Substitutions in a minibinder against a SnoaL-like protein

The target is a SnoaL-like domain-containing protein from Actinomycetes, or possibly one domain of it. Its binding site spans helices, strands and loops, and combines aromatic and aliphatic side chains with several acidic ones.

Target sequence: MSDYREDQASISEVLIRYATGIDRRDWSLFRTCWTPDVEADYGDMGRFGGADAITEFMTAVHKDMGSTRHQLSNFVIEVDGDRATASSYVHAVLALSPTDPALWIDAVGGYEDELVRTPEGWRISRRTFRPTRLISSTDLPKA

Starting binder, 65 residues: NLLEKLKNMSKEERKKFAKKFYSAMEYVYKMEKGEDFTDEVFEELINDPEGLRELLEKIIRMHAM

Predicted complex (target, then binder):
Amino acid sequence: MSDYREDQASISEVLIRYATGIDRRDWSLFRTCWTPDVEADYGDMGRFGGADAITEFMTAVHKDMGSTRHQLSNFVIEVDGDRATASSYVHAVLALSPTDPALWIDAVGGYEDELVRTPEGWRISRRTFRPTRLISSTDLPKA
Amino acid sequence: NLLEKLKNMSKEERKKFAKKFYSAMEYVYKMEKGEDFTDEVFEELINDPEGLRELLEKIIRMHAM
Repeated sequence: MSDYREDQASISEVLIRYATGIDRRDWSLFRTCWTPDVEADYGDMGRFGGADAITEFMTAVHKDMGSTRHQLSNFVIEVDGDRATASSYVHAVLALSPTDPALWIDAVGGYEDELVRTPEGWRISRRTFRPTRLISSTDLPKA
Repeated sequence: NLLEKLKNMSKEERKKFAKKFYSAMEYVYKMEKGEDFTDEVFEELINDPEGLRELLEKIIRMHAM
């Protein structure tokens, strides 16, 4: 029987690994967060089937950006054998340009995740992104 | 708002601004339209602030992922 607390810590690490992979542009690390056949639903922003698809998408949208910080918190993790669910909050602070500090996004939302235990560790098998608020510098009046 | 900003830019300013998102535009355009993102399509968007705004707003929201 797996240690429930150890599983919660491992799953927390997977959720954080997602953010670390993106913010470092470490796409091989990012890819390890998912089952190969993951289903990811980002609502109006897209639905992605497969770890390759979501990695390709994230690579493309982050290619021209400046620094990004995806900050995760408020983990609620329920483990049932080789399956788990997790919810988390995300606060993303994103520079849209590496050279123009006036272009930024501040985003608040959350993830609802299903995970499975694999021989390589816990992996996200289903993700739903729930946006709460997104503010872009392009929405603000000129100074 | 983005549309007002794009309309107030010169064509060259709008082109420079949009190029900052070129990779994301290419990916999202192909994903949504099923067609390749060509230099002709890009130029058409530069001349169409409303269409450019629509695509850029999708891309901006996607960055929140």

All structures and binding outcomes here are computed rather than measured. Target residues are always marked as such, and the rest belong to the binder.

At the start, the binder engages mainly through helix 2, helix 4 and its terminal Met65. Each mutant is built from, and compared with, the working design, meaning the best one so far.

1. Binding with Tyr22Phe/Ile60Gly is predicted to worsen. Tyr22 in helix 2 only grazes target Asp64, while Ile60 in helix 4 rests against target Ile105. The mutant cannot be placed reliably on the target. Glycine removes a hydrophobic side chain and tends to loosen helices, making it the likelier cause, but the two substitutions are not separated. Both are dropped.

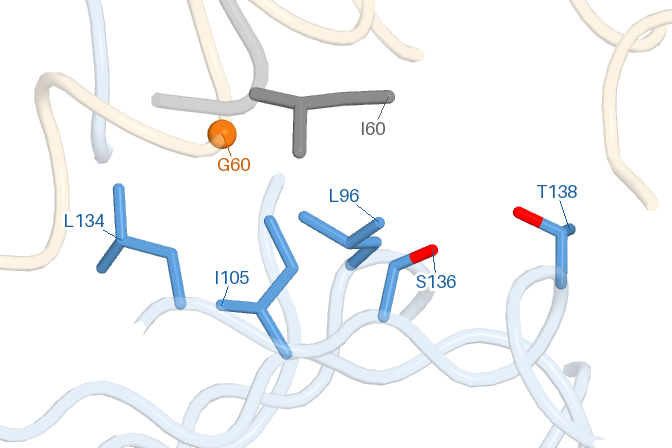
Ile60Gly, with the old side chain in gray, the new residue in orange, and target residues including Ile105, Leu134 and Thr138 in blue. The close-ups each come from a single predicted structure, whose polar contacts are dashed; the text follows the consensus of the predictions, so the two can differ.

2. Our model estimates that Lys5Arg/Met31His boosts binding. In helix 1, Arg5 keeps lysine's hydrogen bonds to the backbone of target Ser137 and Leu140, but not the one to target Thr138. In helix 2, position 31 trades a faint contact with target Phe48 for one with target Glu56. The Tyr22 backbone gains a hydrogen bond to target Asp64, and Leu2 loses its packing against target Thr138. These shifts do not clearly explain the gain. The pair enters the working design.

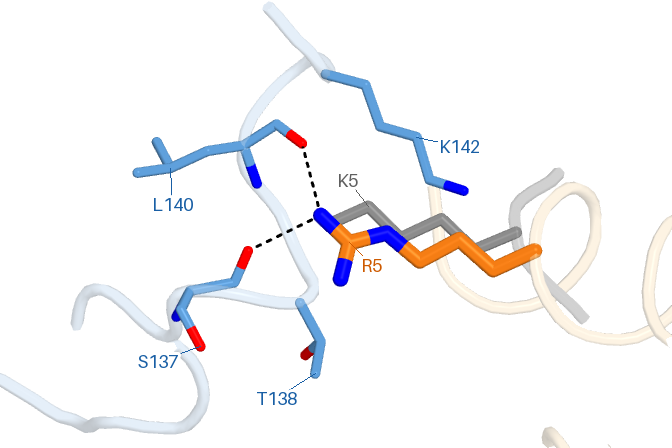
Lys5Arg beside target Ser137, Thr138 and Leu140.

3. If you make Arg5Lys in this binder, predicted binding stays about level. Lysine again bonds to the backbone of target Ser137, Thr138 and Leu140, so either long, positive side chain seems to serve. This mutant differs from the start only by His31, which points to histidine as the source of the previous gain. Arg5 stays.

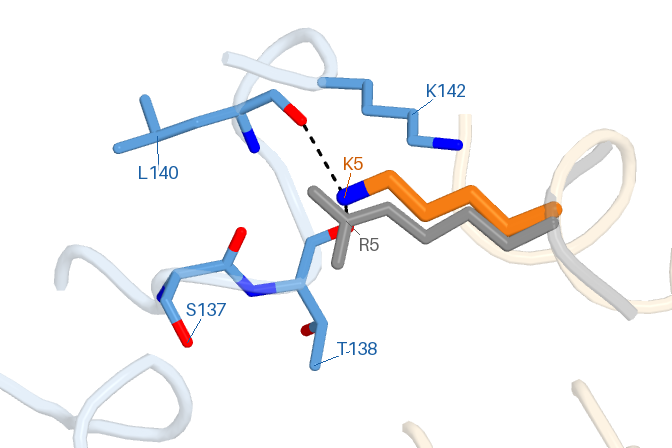
Arg5Lys beside target Ser137, Thr138 and Leu140.

4. The thing to know about Phe21Asp/Tyr22Gln is that it weakens the modelled interaction. Phe21 in helix 2 lies against target Leu96, and the Tyr22 backbone bonds to target Asp64. The mutant has no dependable bound structure. A carboxylate beside leucine is probably costly, though Gln22 may contribute too. Neither is kept.

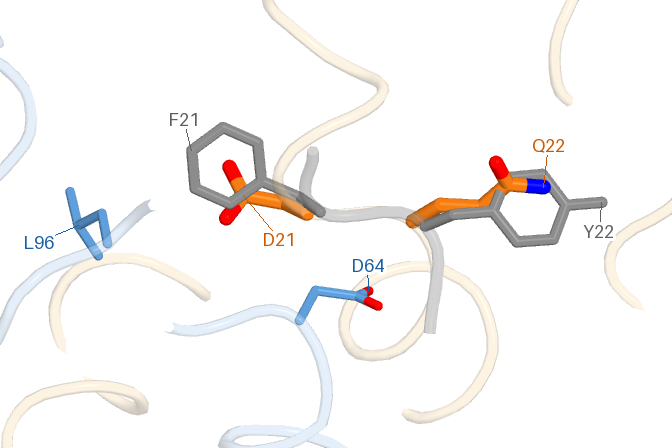
Phe21Asp/Tyr22Gln with target Asp64 and Leu96.

5. In the predictions, Ile60Glu appears to compromise binding. Ile60 contacts target Ile105 and Thr138, whereas with glutamate the binder's placement becomes uncertain. Both glutamate and the earlier glycine remove a branched hydrocarbon, suggesting that this spot needs nonpolar packing. Ile60 remains.

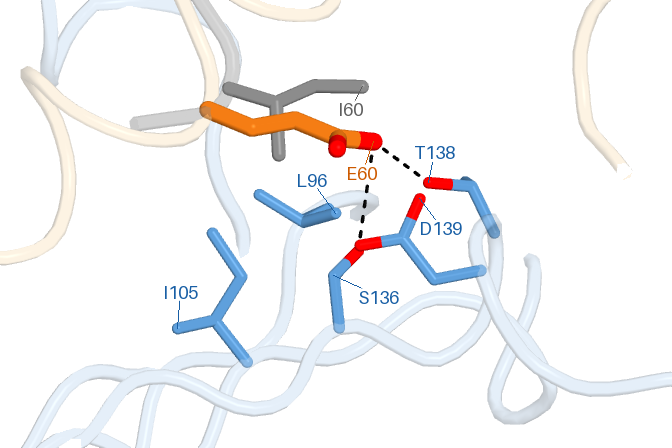
Ile60Glu with target Ile105, Thr138 and Asp139.

6. As modelled, Tyr27Met renders the binder less sticky toward the target. Tyr27 in helix 2 lies across target Glu56, Phe57 and Ala60, and methionine yields no trustworthy arrangement. A flexible chain may be a poor substitute for the flat ring against this target helix. The working design is unchanged.

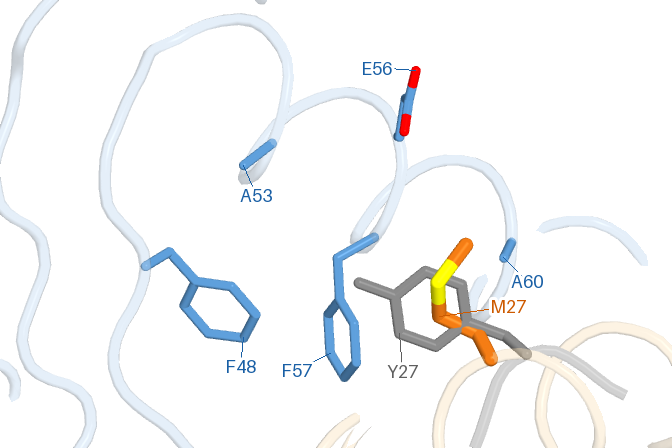
Tyr27Met facing target Glu56, Phe57 and Ala60.

7. Binding with Tyr27Lys is expected to worsen. Lysine could in principle pair with target Glu56, one of tyrosine's neighbors, but no reliable complex emerges. Like methionine it is long and flexible, and it also brings charge near target Phe57. It is set aside.

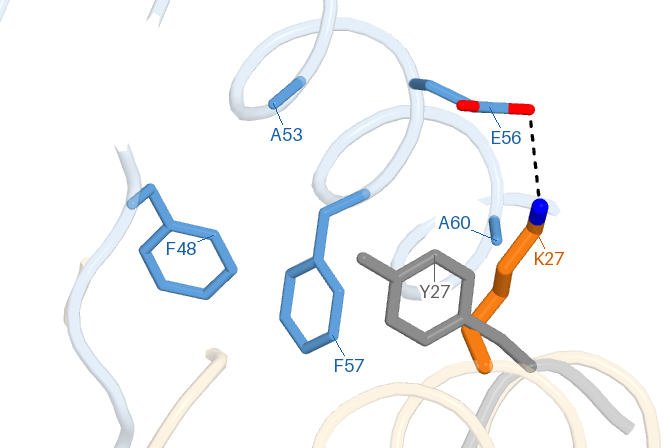
Tyr27Lys facing target Glu56, Phe57 and Ala60.

8. Our model estimates that Phe21Leu diminishes binding. The ring's contact with target Leu96 gives way to an uncertain binding mode. Leucine is also nonpolar, so hydrophobicity alone seems insufficient here. Phe21 is retained.

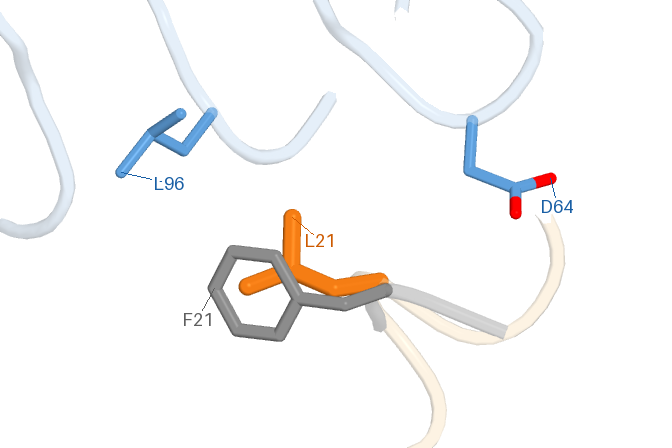
Phe21Leu with target Asp64 and Leu96.

9. If you make Phe21Ile, computed binding stays roughly where it is. Isoleucine preserves the contact with target Leu96. Nearby, Lys20 gains contacts with target Ser97 and Asp100, while Tyr22 loses its bond to target Asp64 and Ser23 its packing against target Lys63. Shape may matter, but the contacts do not explain why isoleucine is tolerated when leucine is not. The working design keeps Phe21.

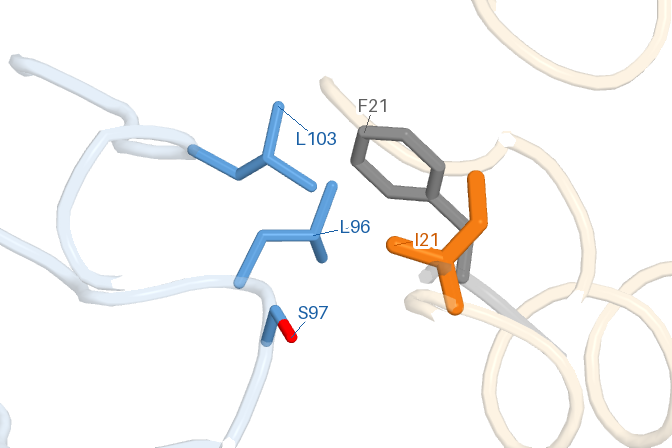
Phe21Ile near target Leu96, Ser97 and Leu103, with the old binder laid onto the new pose.

10. The thing to know about Asn1Arg/Ser23Gln is that it weakens the predicted interaction. Asn1, at the chain's tip, only brushes target Thr138 and Asp139. Ser23 in helix 2 sits against target Lys63 and hydrogen-bonds to target Asp64 through both backbone and side chain. The mutant finds no convincing placement. Glutamine may be too long for that close fit, although an effect of Arg1 cannot be excluded. Both are discarded.

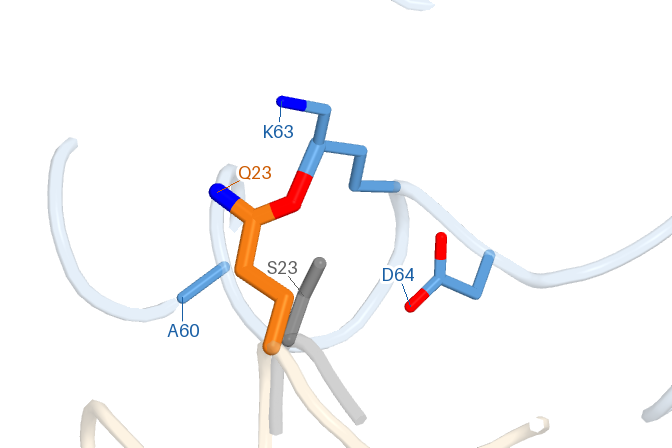
Ser23Gln with target Ala60, Lys63 and Asp64.

11. By computation, Tyr27Ala appears to boost binding. Of tyrosine's three partners, alanine keeps only target Phe57, but its neighbors engage. Ser23 bonds to the backbone of target Ala60, Val28 meets target Phe57, and His31 meets target Phe48. Arg5, Lys20 and Tyr22 each lose a contact. A small side chain plausibly lets helix 2 settle closer than tyrosine, methionine or lysine allows. Ala27 is carried forward.

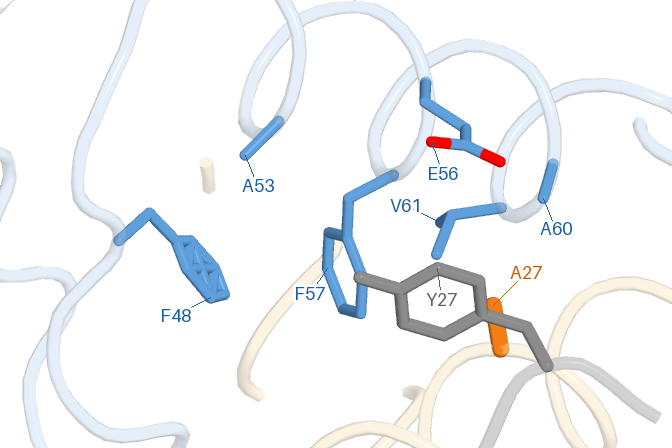
Tyr27Ala with target Phe48, Glu56, Phe57 and Ala60.

12. In the model, Ala27Tyr/His63Gly makes the binder less sticky. The three neighboring contacts gained with Ala27 disappear. His63 in helix 4 bonds to the backbone of target Val61 and presses against target Val61, Met65 and Ile105, whereas glycine only skims this pocket. Tyrosine's return probably accounts for some of the loss, leaving glycine's share unknown. Neither is adopted.

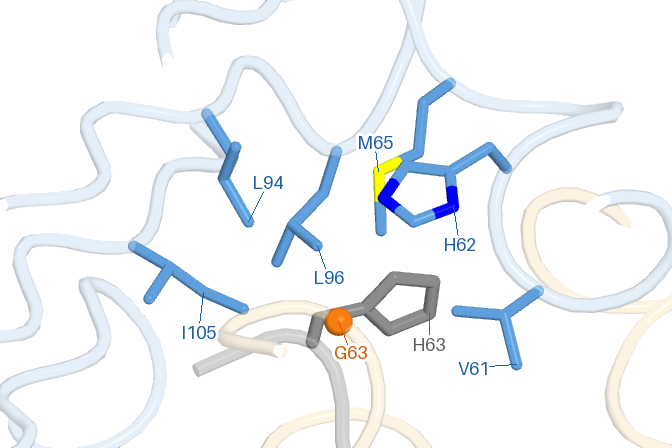
His63Gly among target Val61, Met65, Leu94 and Ile105.

13. Binding with His63Gln is predicted to improve greatly. Glutamine keeps the hydrogen bond to the backbone of target Val61 and the packing against target Val61 and Met65, but gives up target Ile105. The binder's own Met65 gains contact with target Met45. A slim, flexible amide may make the same bond with less strain than a ring, though the contacts hardly explain so large a gain. Gln63 joins the working design.

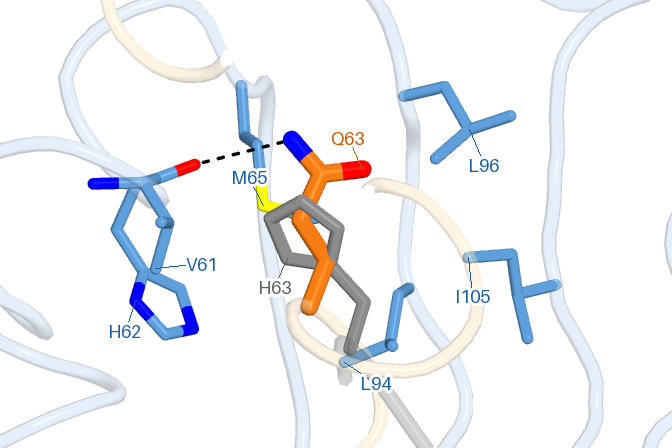
His63Gln among target Val61, Met65, Leu94 and Ile105.

14. Our model estimates that Gln63Tyr sharply diminishes binding. Tyrosine retains glutamine's partners and adds target Leu96 and Ile105. However, Ile60 loses target Thr138, and binder Met65 loses target Met45. The bulky ring may crowd the pocket and shift the end of helix 4, so touching more residues need not mean a better fit. Gln63 stays.

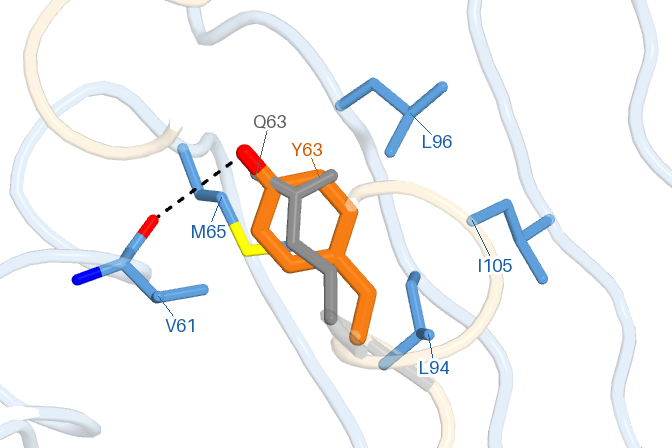
Gln63Tyr among target Val61, Met65, Leu96 and Ile105.

15. If you make Tyr22Ala/Glu32Met, predicted binding goes up. Tyr22 by now has only a glancing contact with target Asp64, whereas Ala22 hydrogen-bonds to it through the backbone. Further along helix 2, Glu32 grazes target Met45, and Met32 grazes both target Asp44 and Met45. His31 gains a bond to the backbone of target Met45, Lys58 leans on that residue, and Arg61 forms a salt bridge with target Asp44. Ile60 and binder Met65 each lose a contact. Removing a negative charge near target Asp44 may help, but neither substitution is tested alone. Both are carried forward.

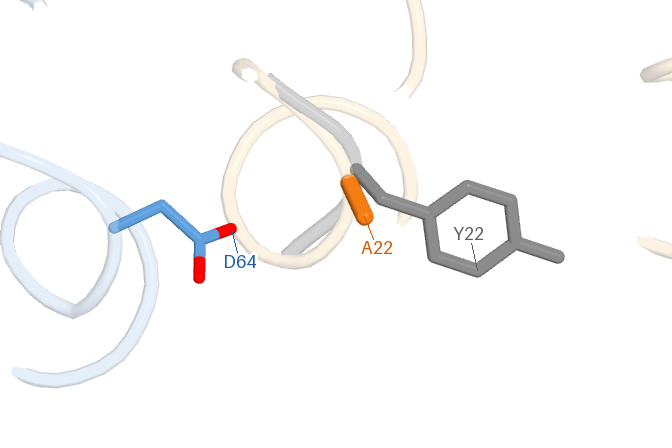
Tyr22Ala beside target Asp64.

16. The thing to know about Lys15Arg/Arg53Ala is that it leaves the modelled interaction essentially alone. Position 15 in helix 2 and position 53 in helix 4 make no lasting target contact before or after. Ala64 loses its packing against target Leu134 without evident cost. The pair is not kept.

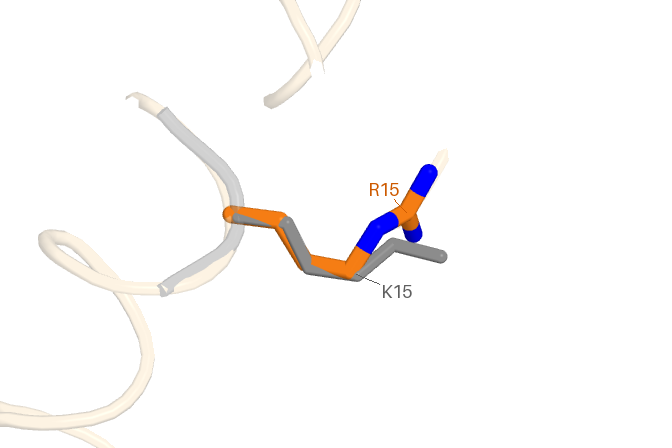
Lys15Arg, with no target residue close enough to draw.

17. In the predictions, Asn47Ser appears to be neutral. Neither side chain at this helix 3 position consistently reaches the target, which probably explains why the exchange matters little. Asn47 remains.

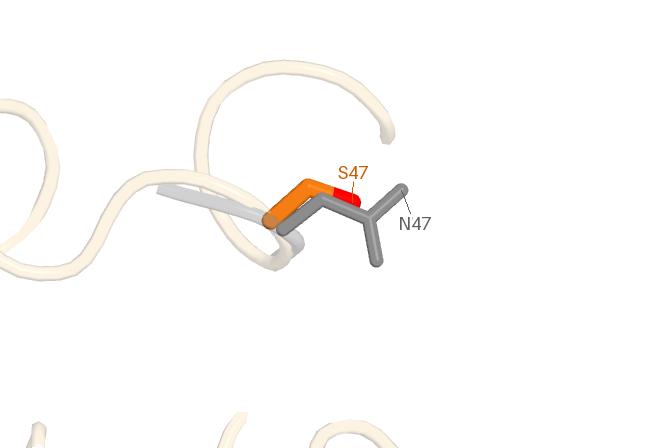
Asn47Ser, with no target residue close enough to draw.

The best design overall is mutant 15, which carries Lys5Arg/Tyr22Ala/Tyr27Ala/Met31His/Glu32Met/His63Gln. It is predicted to bind far better than the starting binder, and its interface is modelled with confidence.

Final sequence: NLLERLKNMSKEERKKFAKKFASAMEAVYKHMKGEDFTDEVFEELINDPEGLRELLEKIIRMQAM

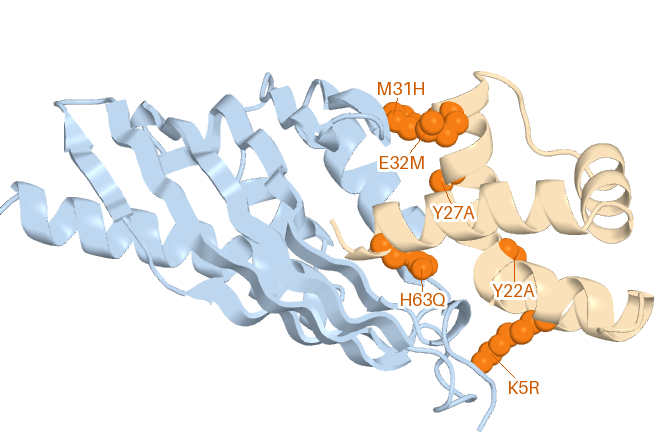
The final complex, with the target in pale blue, the binder in pale orange, and side chains that differ from the start as orange spheres.

Along helix 2, the predictions favor a close fit against target Phe57, Ala60 and Val61, with small residues at 23, 24 and 27, supported by Val28 and His31. Position 21 needs a suitably shaped hydrophobe against target Leu96, with phenylalanine or isoleucine serving. Ala22 and Met32 are favored as a pair.

In helix 4, they favor nonpolar Ile60 against target Ile105 and Leu134, and especially a slim hydrogen-bond donor, glutamine, at 63. Arg61 pairs with target Asp44, while binder Met62 and Met65 cover hydrophobic target residues, though these three positions were never varied. Position 5 accepts lysine or arginine, and the substitutions at 15, 47 and 53 matter little.

The predictions argue against glutamate at 60, leucine at 21, long or bulky side chains at 27, and rings at 63, particularly tyrosine. Aspartate at 21, glutamine at 23 and glycine at 60 or 63 also look worth avoiding, although each was seen only alongside another substitution.